# Side-chain substitutions in a minibinder directed at a plant TIR domain

The target was a TIR domain-containing protein from rosids, and the sequence used may represent a single domain of it. The site comprised a largely hydrophobic surface of helices and strands, bordered by loops that included the C-terminal segment.

Target sequence: MSCSTSQKKYDVFISFRGEDMRETFTSHLHYVLYKQNIITYIDDNLIKGDEIGSALSQAIQDSRISLIIFSKNYATSKWCLNELLKILECRKFHGQVVIPVFYNIDPSDLRKQTGSYGEAFAKYEREVMNNNESFANTVSQWRIALAEVANIPGWDSQSRTHK

Starting sequence of the 88-residue minibinder: EDEDEDRDERRRRRRRRRDRELYNRVLKILAMFDLAEYLKKRKKDKDDDKDDEEEVREVREKFERKFRRLADRHGMSLYEIFREIARE

A model of the two together, with the target as the first chain:
Amino acid sequence: MSCSTSQKKYDVFISFRGEDMRETFTSHLHYVLYKQNIITYIDDNLIKGDEIGSALSQAIQDSRISLIIFSKNYATSKWCLNELLKILECRKFHGQVVIPVFYNIDPSDLRKQTGSYGEAFAKYEREVMNNNESFANTVSQWRIALAEVANIPGWDSQSRTHK
Amino acid sequence: EDEDEDRDERRRRRRRRRDRELYNRVLKILAMFDLAEYLKKRKKDKDDDKDDEEEVREVREKFERKFRRLADRHGMSLYEIFREIARE
């Protein structure tokens, strides 16, 4: 299902790693968006599995902006990485606006898959070696997506507060 | 040129303007969160920062005065204060 020209249900969709961000930046950001009458879908995926469902995919498609909060452990979640794939699909095929937020994370770590992102992908590559060639294609898609999103003009949150 | 083509172009222009305004509003909100964290961190780490001390102090004082005025007047959460600052 493509992003239609019909009225969008949400102004902003927020993709984030709940382990890193639930009780801090993301909950506060959601509240401010709400107070500003910005209709927001926030994906609270702390206990969900690896796959995104049709309802989540539809919420992404029905949003004017996807706001992606990249944090230390974002890439350790297959769910988050699959959300990223869907968001970039909507950007490419339906013109959805994407705002990456690099929260205490250097965009080069996404681009080059280094640091905590490198550690996450080292684990995925071991899973590939152990028995799953179809997973190899998925891991390759995730790497390409991270490199692509790192080049989208975004918001480098914590680096502006570093001295 | 007929009225349907003109109506479609006006509709596209309104959509583009609305999307741009939403984008700018989101960026302003993100900037406000960065500023709030900056002010909190500077208040905790002020003794370790020796670069451009006069400029830093001036910026901090300006934002602290604005936040304090808004917080006192409205009983507002930090979020509502940032909404007021973003209007400027």

All structures and binding outcomes reported here were computed, and none was measured. At each step, a script introduced substitutions into the best design so far, termed the reference. Residues belong to the binder unless identified as the target's.

## 1. p.Ala31Val/p.Asp34Ser/p.Glu37Asp/p.Tyr79Ala

In helix 1, Ala31 lay against target Trp155, Asp34 hydrogen-bonded to target Trp155 and Ser157, and Glu37 to target Tyr103. Tyr79, in helix 3, had no stable target contact. In the model, these substitutions seemed unfavorable to binding, and the starting design remained the reference.

The binder shifted. Val31 and Ser34 still engaged target Trp155, but the hydrogen bonds to target Ser157 and Tyr103 disappeared, possibly because the shorter side chains could not reach in this pose.

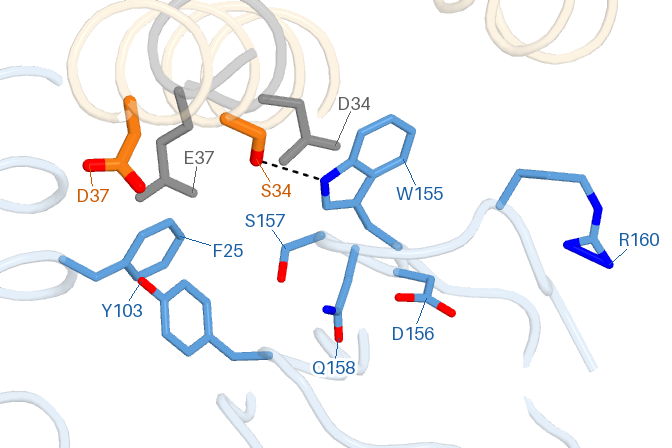
Close-up of p.Asp34Ser/p.Glu37Asp, with old side chains gray, new ones orange, and target Phe25, Tyr103, Trp155 and Ser157 among the residues in blue. Here and below, any dashes link polar atoms that lie close in one sampled model; some don't hold up in repeat predictions, and the text doesn't count them.

## 2. p.Val59Ala

Val59, in helix 2, made no persistent contact with the target. The variant was predicted to be probably indistinguishable from the reference and was not retained. Although the pose moved, Ala59 also lay clear of the target, suggesting that the two deleted methyl groups contributed little here.

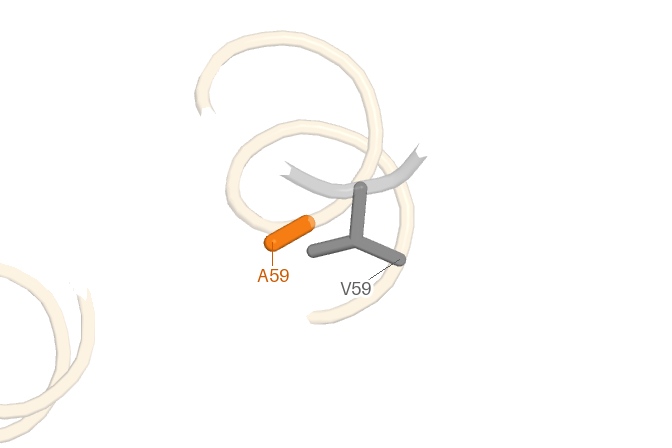
Close-up of p.Val59Ala, with no target residue near enough to draw.

## 3. p.Tyr23Leu/p.Leu30Tyr/p.Lys41Ser/p.Asp49Glu

In helix 1, Tyr23 rested on target Val97 and Ile99, and Leu30 on target Leu29, Val101 and Trp155. Lys41 grazed target His162, while Asp49 lay outside the interface. In this variant, modelled binding was far weaker than in the reference, which was kept.

No reliable pose emerged. A bulky, hydroxyl-bearing tyrosine may have fitted poorly in the hydrophobic space around position 30, although losing the ring at position 23 could also have mattered.

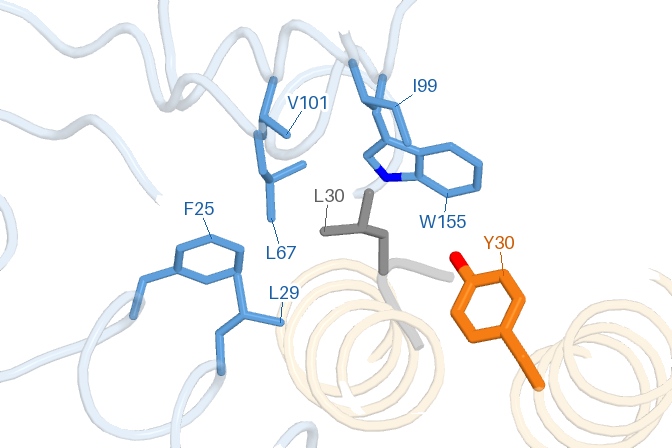
The p.Leu30Tyr substitution laid onto the earlier pose, among target Leu29, Leu67, Val101 and Trp155.

## 4. p.Glu80Gln

Glu80 sat in helix 3 without a steady target partner. Replacing its carboxylate with an amide left computed binding essentially as it was, and the reference stood. Gln80 was equally uninvolved, so this charge appeared dispensable.

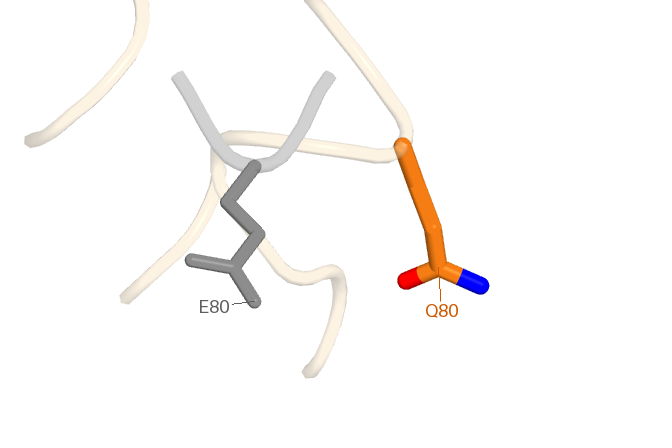
The p.Glu80Gln substitution, with the old binder laid onto the new pose and no target residue within drawing range.

## 5. p.Ile29Val/p.Lys62Glu/p.Lys66Gln

Ile29 contacted Val32 and Gln36 on a target helix, whereas neither helix 2 lysine engaged the target. Predicted affinity went up, and the variant became the reference.

Val29 kept both partners and added target Leu33. Gln66 lay against target Trp155 and Asp156, hydrogen-bonding to the latter's backbone, and Glu62 brushed target Ser159 and Arg160. Phe63 and Leu70 reached target Trp155 and Pro153, respectively, while Leu30 exchanged target Trp155 for target Leu67. Recruitment of helix 2 plausibly explained the gain, perhaps helped by removing positive charge near target Arg160, but no substitution was isolated.

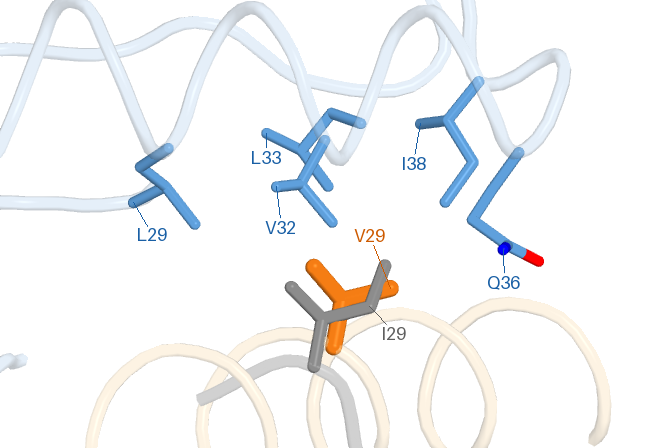
Close-up of p.Ile29Val beside target Val32, Leu33 and Gln36.

## 6. p.Leu27Gln/p.Ala31Pro/p.Glu55Ile/p.Phe63Gln

Ala31 and Phe63 both touched target Trp155, while Leu27 and Glu55 had no lasting target contacts. The expectation from the model was much weaker binding, and the set was discarded.

The binder could not be placed with confidence. Proline, which lacks a backbone amide hydrogen, may have disrupted helix 1, and Gln63 removed an aromatic partner for the target tryptophan.

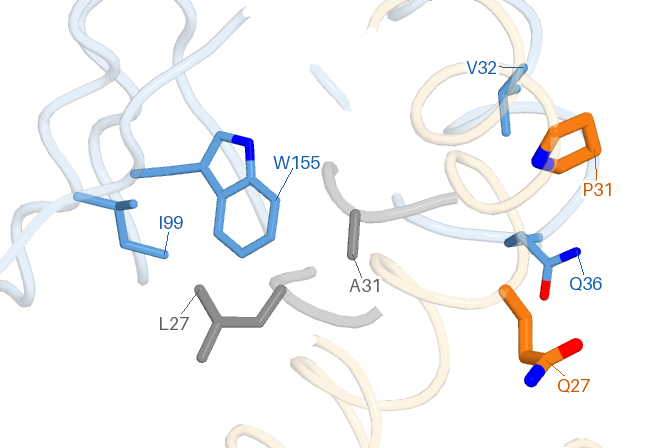
The p.Ala31Pro/p.Leu27Gln pair laid onto the earlier pose, with target Val32, Gln36, Ile99 and Trp155.

## 7. p.Phe33Val

Phe33, in helix 1, leaned on the target's helical residues Phe25, His28 and Leu29. Valine appeared favorable to predicted binding and was carried into the reference.

Val33 preserved these contacts and added target Val32. Leu30 also reached target Phe25, and Glu37 hydrogen-bonded to target His28. The smaller hydrophobic side chain probably let the two helices settle together more closely.

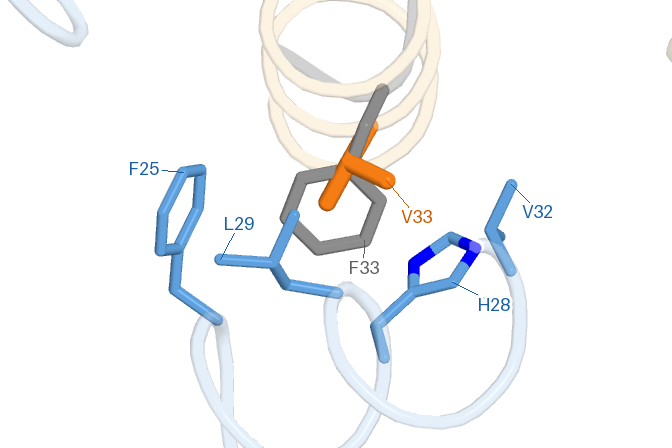
Close-up of p.Phe33Val with target Phe25, His28, Leu29 and Val32.

## 8. p.Arg15Ser/p.Met32Lys/p.Asp34Ser/p.Glu37Asp

Arg15 had no stable partner, and Met32 skimmed target Val32. Asp34 touched target Phe25 and hydrogen-bonded to target Trp155, Ser157 and the Gln158 backbone, while Glu37 bonded to target His28. The prediction marked this variant as probably tighter than the reference, which it replaced.

Ser34 kept the bond to target Trp155, and Asp37 lay against target Phe25 and hydrogen-bonded to target Tyr103. Ser15 and Lys32 made only marginal contacts. In helix 2, Glu55 reached target His162, and Val59 and Glu62 engaged target Ser159. Since Ser34 and Asp37 had also featured in step 1, their value probably depended on the surrounding sequence.

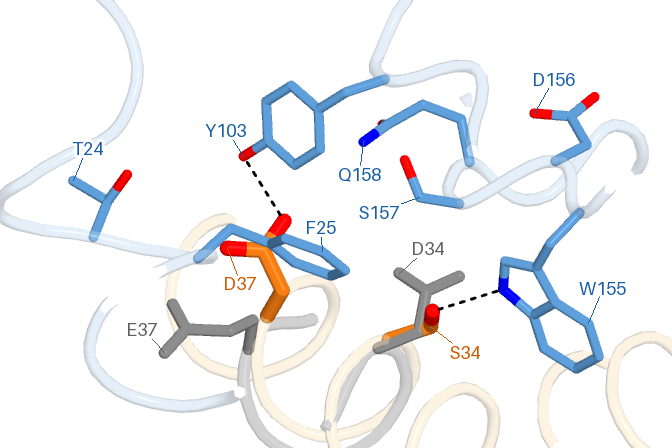
Close-up of p.Asp34Ser/p.Glu37Asp with target Phe25, Tyr103, Trp155 and Ser157.

## 9. p.Glu5Leu/p.Arg18Ile/p.Tyr38Leu

Along helix 1, Glu5 was free of the target, Arg18 lay near the like-charged target Arg64, and Tyr38 rested on target His162. In this variant, the computed association was far weaker, so the reference was unchanged.

None of the new residues made steady contact, and helix 2 lost interactions with target Ser159 and His162. The tyrosine ring may have supported the target's terminal segment, and any relief of charge repulsion evidently did not compensate.

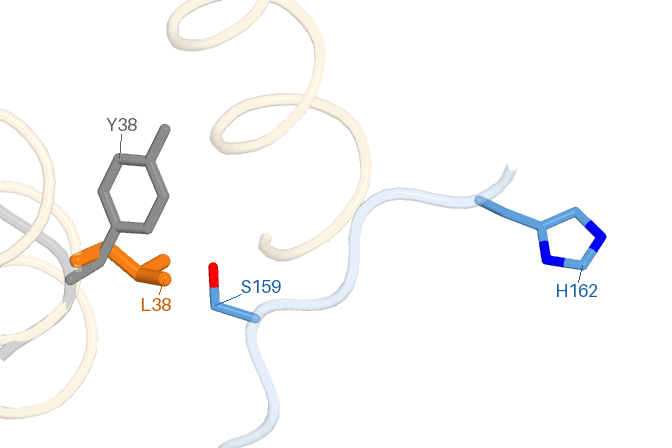
Close-up of p.Tyr38Leu with target Ser159 and His162.

## 10. p.Tyr38Leu/p.Val59Ala/p.Phe67Met/p.Asp72Arg

Tyr38 and Val59 shared target His162, with Val59 also touching target Ser159. Phe67 grazed target Trp155, and Asp72 had no target partner. The substitutions greatly weakened predicted binding and were dropped.

Met67 settled against target Trp155, but Leu38 and Ala59 both lost contact. Unlike in step 2, position 59 now belonged to the interface, so trimming it may have compounded the loss of Tyr38.

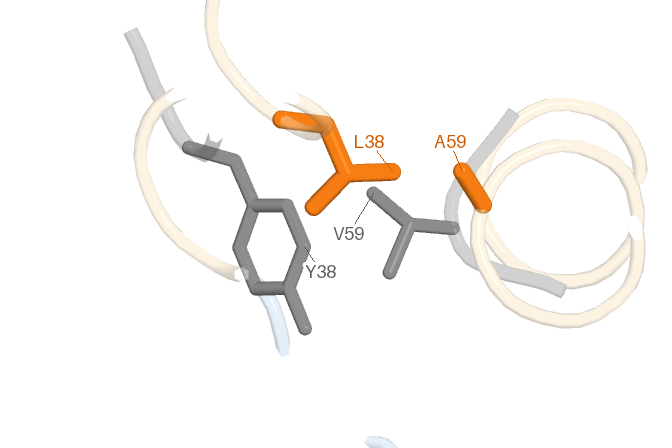
The p.Val59Ala/p.Tyr38Leu pair, with the old binder laid onto the new pose and no target residue near enough to draw.

## 11. p.Glu54Arg/p.Phe67Met/p.Arg83Gly

Phe67, in helix 2, only just reached target Trp155, while Glu54 and Arg83 lay outside the interface. Predicted affinity stayed about the same, and the reference was kept. Met67 made fuller contact with target Trp155 and Tyr23 gained target Ile65, but these additions brought no evident benefit.

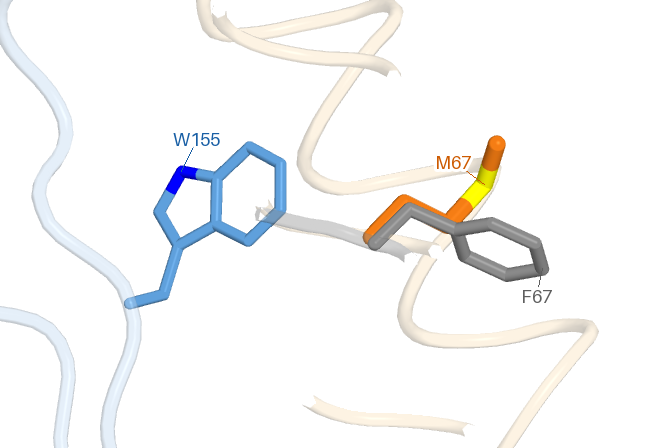
Close-up of p.Phe67Met beside target Trp155.

## 12. p.Tyr38Gln/p.Lys41Leu/p.Phe63Val/p.Phe67Trp

Tyr38 touched target His162, and Lys41 hydrogen-bonded to target Tyr103. Phe63 covered target Trp155, Ser157 and Gln158, with Phe67 at the tryptophan's edge. This set was expected to weaken binding and was not adopted.

Gln38 bonded to the backbone of target Ser157, and Trp67 met target Trp155. However, Leu41 could not hydrogen-bond through its side chain, and Val63 retained only target Trp155. These losses, with those at Glu55 and Val59, probably outweighed the gains.

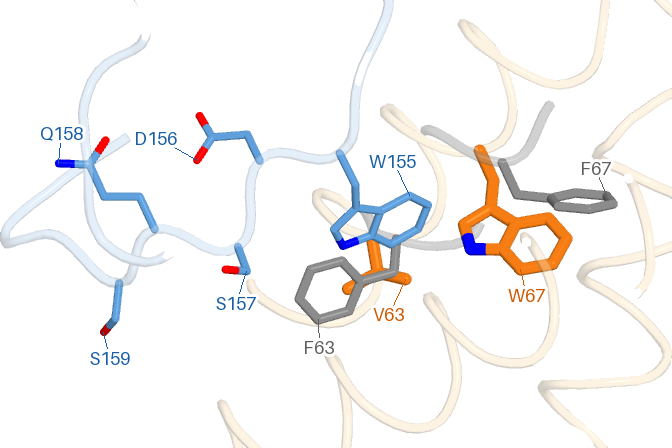
Close-up of p.Phe63Val/p.Phe67Trp with target Trp155 through Ser159.

## 13. p.Leu30Arg/p.Glu55Leu/p.Gln66Asn

Leu30 sat among target Leu29, Val101 and Trp155, Glu55 touched target His162, and Gln66 bonded to the backbone of target Asp156. The substitutions seemed strongly unfavorable to modelled binding and were rejected.

No dependable pose was obtained. Placing arginine's charge in a hydrophobic patch was a likely cause, although the shorter Asn66 might also have fallen short of its backbone partner.

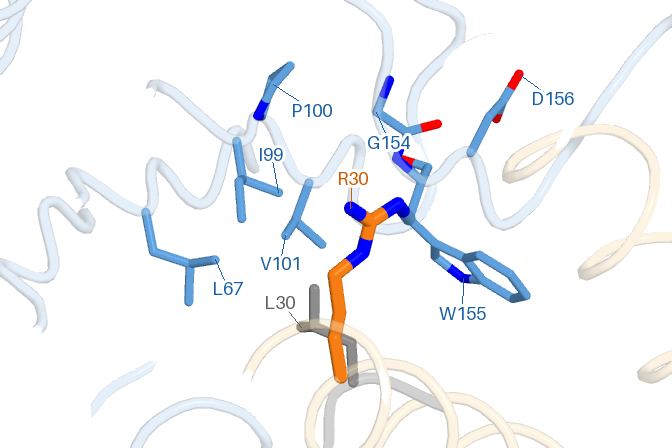
Close-up of p.Leu30Arg with target Leu67, Ile99, Val101 and Trp155.

## 14. p.Arg7Pro/p.Ala31Pro/p.Lys40Ala/p.Glu55Leu

Ala31 adjoined target Trp155 and Glu55 target His162, while Arg7 and Lys40 made no steady contact. The variant was predicted to be probably much looser than the reference, which stood.

The pose shifted, Pro31 scarcely reached target Trp155, and Leu55 disengaged. Val26, Ser34 and Val59 also lost contacts, consistent with two prolines distorting helix 1, though their effect could not be separated from that of Leu55.

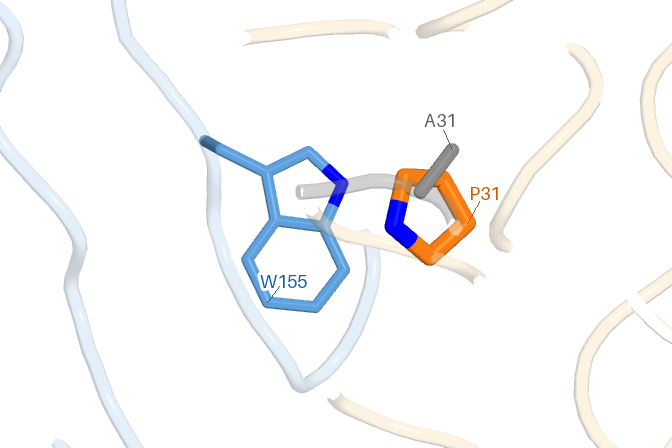
Close-up of p.Ala31Pro beside target Trp155.

## 15. p.Ala31Arg

Ala31 presented its methyl group to target Trp155. In the arginine variant, predicted binding was about as strong as in the reference, so alanine was kept.

Arg31 maintained the contact, perhaps through its aliphatic stem, indicating room for a long side chain. Glu55 lost target His162, and Glu62 its bonds to target Ser159 and Arg160, which suggested that these particular contacts were not indispensable.

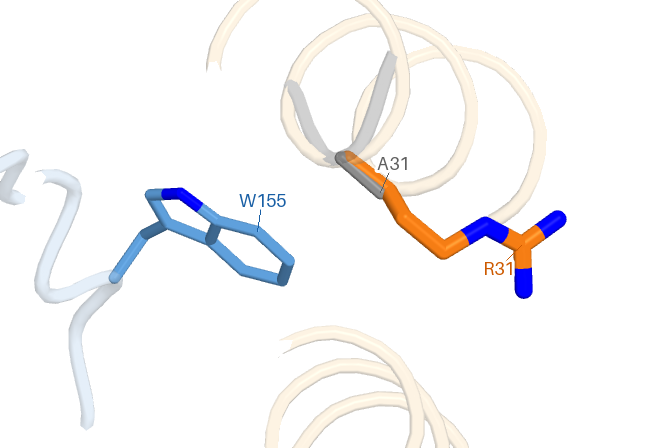
Close-up of p.Ala31Arg beside target Trp155.

## 16. p.Ala31Ile/p.Glu55Leu/p.Phe67Met

Ala31 and, marginally, Phe67 contacted target Trp155, while Glu55 met target His162. Together the substitutions sharply weakened computed binding and were not retained.

Ile31 and Met67 both lay against target Trp155, but Leu30 lost it, Leu55 had no partner, and Val59 left target Ser159. Because Met67 had been tolerated in step 11, the likelier causes were β-branching at position 31, the loss of Glu55, or both.

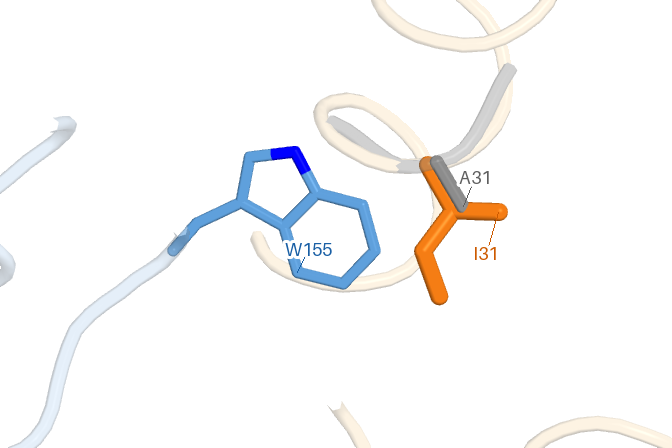
Close-up of p.Ala31Ile beside target Trp155.

## 17. p.Arg18Ile/p.Glu55Gln/p.Leu70Met

Arg18 lay near target Arg64, Glu55 touched target His162, and Leu70, in helix 2, spanned target Pro153, Gly154 and Trp155. Predicted affinity fell steeply, leaving the reference in place.

Ile18 and Gln55 had no stable contacts, and Met70 lost target Pro153. Interactions with target Ser157 and Ser159 were also lost. A poorer fit along this target loop was plausible, but could not be assigned to one substitution.

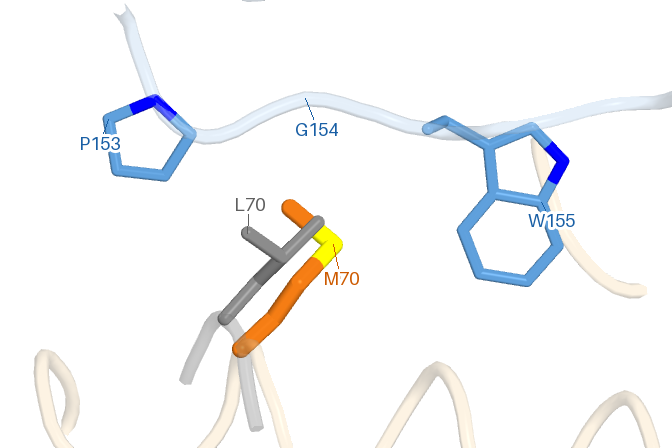
Close-up of p.Leu70Met with target Pro153, Gly154 and Trp155.

## 18. p.Asp37Glu/p.Tyr38Leu/p.Glu55Leu/p.Glu58Gln

Asp37 engaged target Phe25 and Tyr103. Tyr38, Glu55 and Glu58 surrounded target His162, with Glu58 supplying a hydrogen bond. The expected effect was weaker binding, and the reference was retained.

Glu37 reproduced the aspartate's contacts, but Leu38 and Gln58 disengaged and Leu55 merely brushed target His162. Glu62 lost its bonds to target Ser159, Arg160 and Thr161. The decline therefore probably arose around the target's terminal segment.

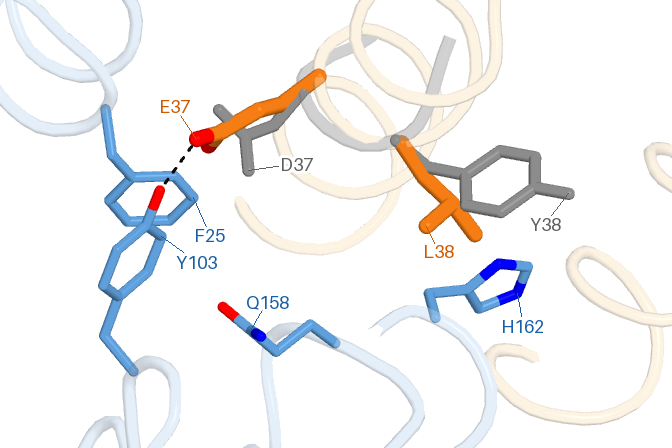
Close-up of p.Asp37Glu/p.Tyr38Leu with target Phe25, Tyr103, Gln158 and His162.

## The resulting design and the target's preferences

The best design was that of step 8, which also carried the substitutions of steps 5 and 7. It was predicted to bind far better than the starting design, with a confidently modelled interface.

Final sequence: EDEDEDRDERRRRRSRRRDRELYNRVLKVLAKVSLADYLKKRKKDKDDDKDDEEEVREVREEFERQFRRLADRHGMSLYEIFREIARE

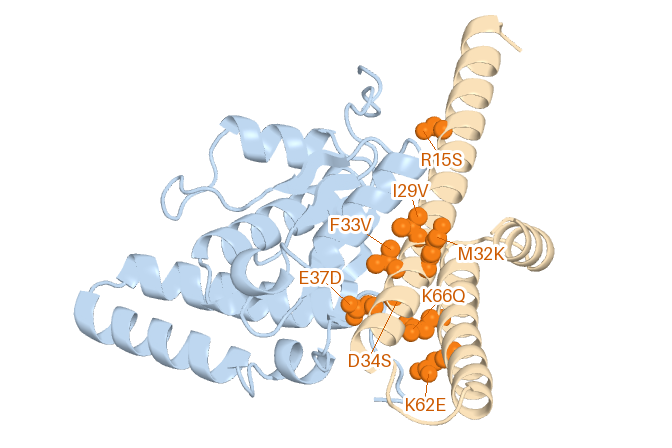
The final complex, with the target pale blue, the binder pale orange, and side chains differing from the start as orange spheres.

The predictions favored a largely hydrophobic face on helix 1, formed by Leu22, Tyr23, Val26 and Leu30 with compact valines at positions 29 and 33. Only Val33 was shown to help on its own. Polar residues bordered this face: Asp19 formed a salt bridge with target Arg64, Arg25 bonded to the backbone of target Gln36, Ser34 to target Trp155, and Asp37 and Lys41 to target Tyr103.

They also favored helix 2 lying along the target's C-terminal loop. Hydrophobic Phe63 and Leu70 flanked target Trp155, Glu62 and Gln66 supplied hydrogen bonds, and Tyr38 from helix 1 joined Glu55, Glu58 and Val59 around target His162.

Disfavored variants included those with tyrosine or arginine at position 30, proline or β-branched residues at position 31, smaller residues at position 63, or replacements of Arg18, Tyr38 or Glu55, although these were only tested in combination. Substitutions confined to positions outside the interface left predicted binding about the same.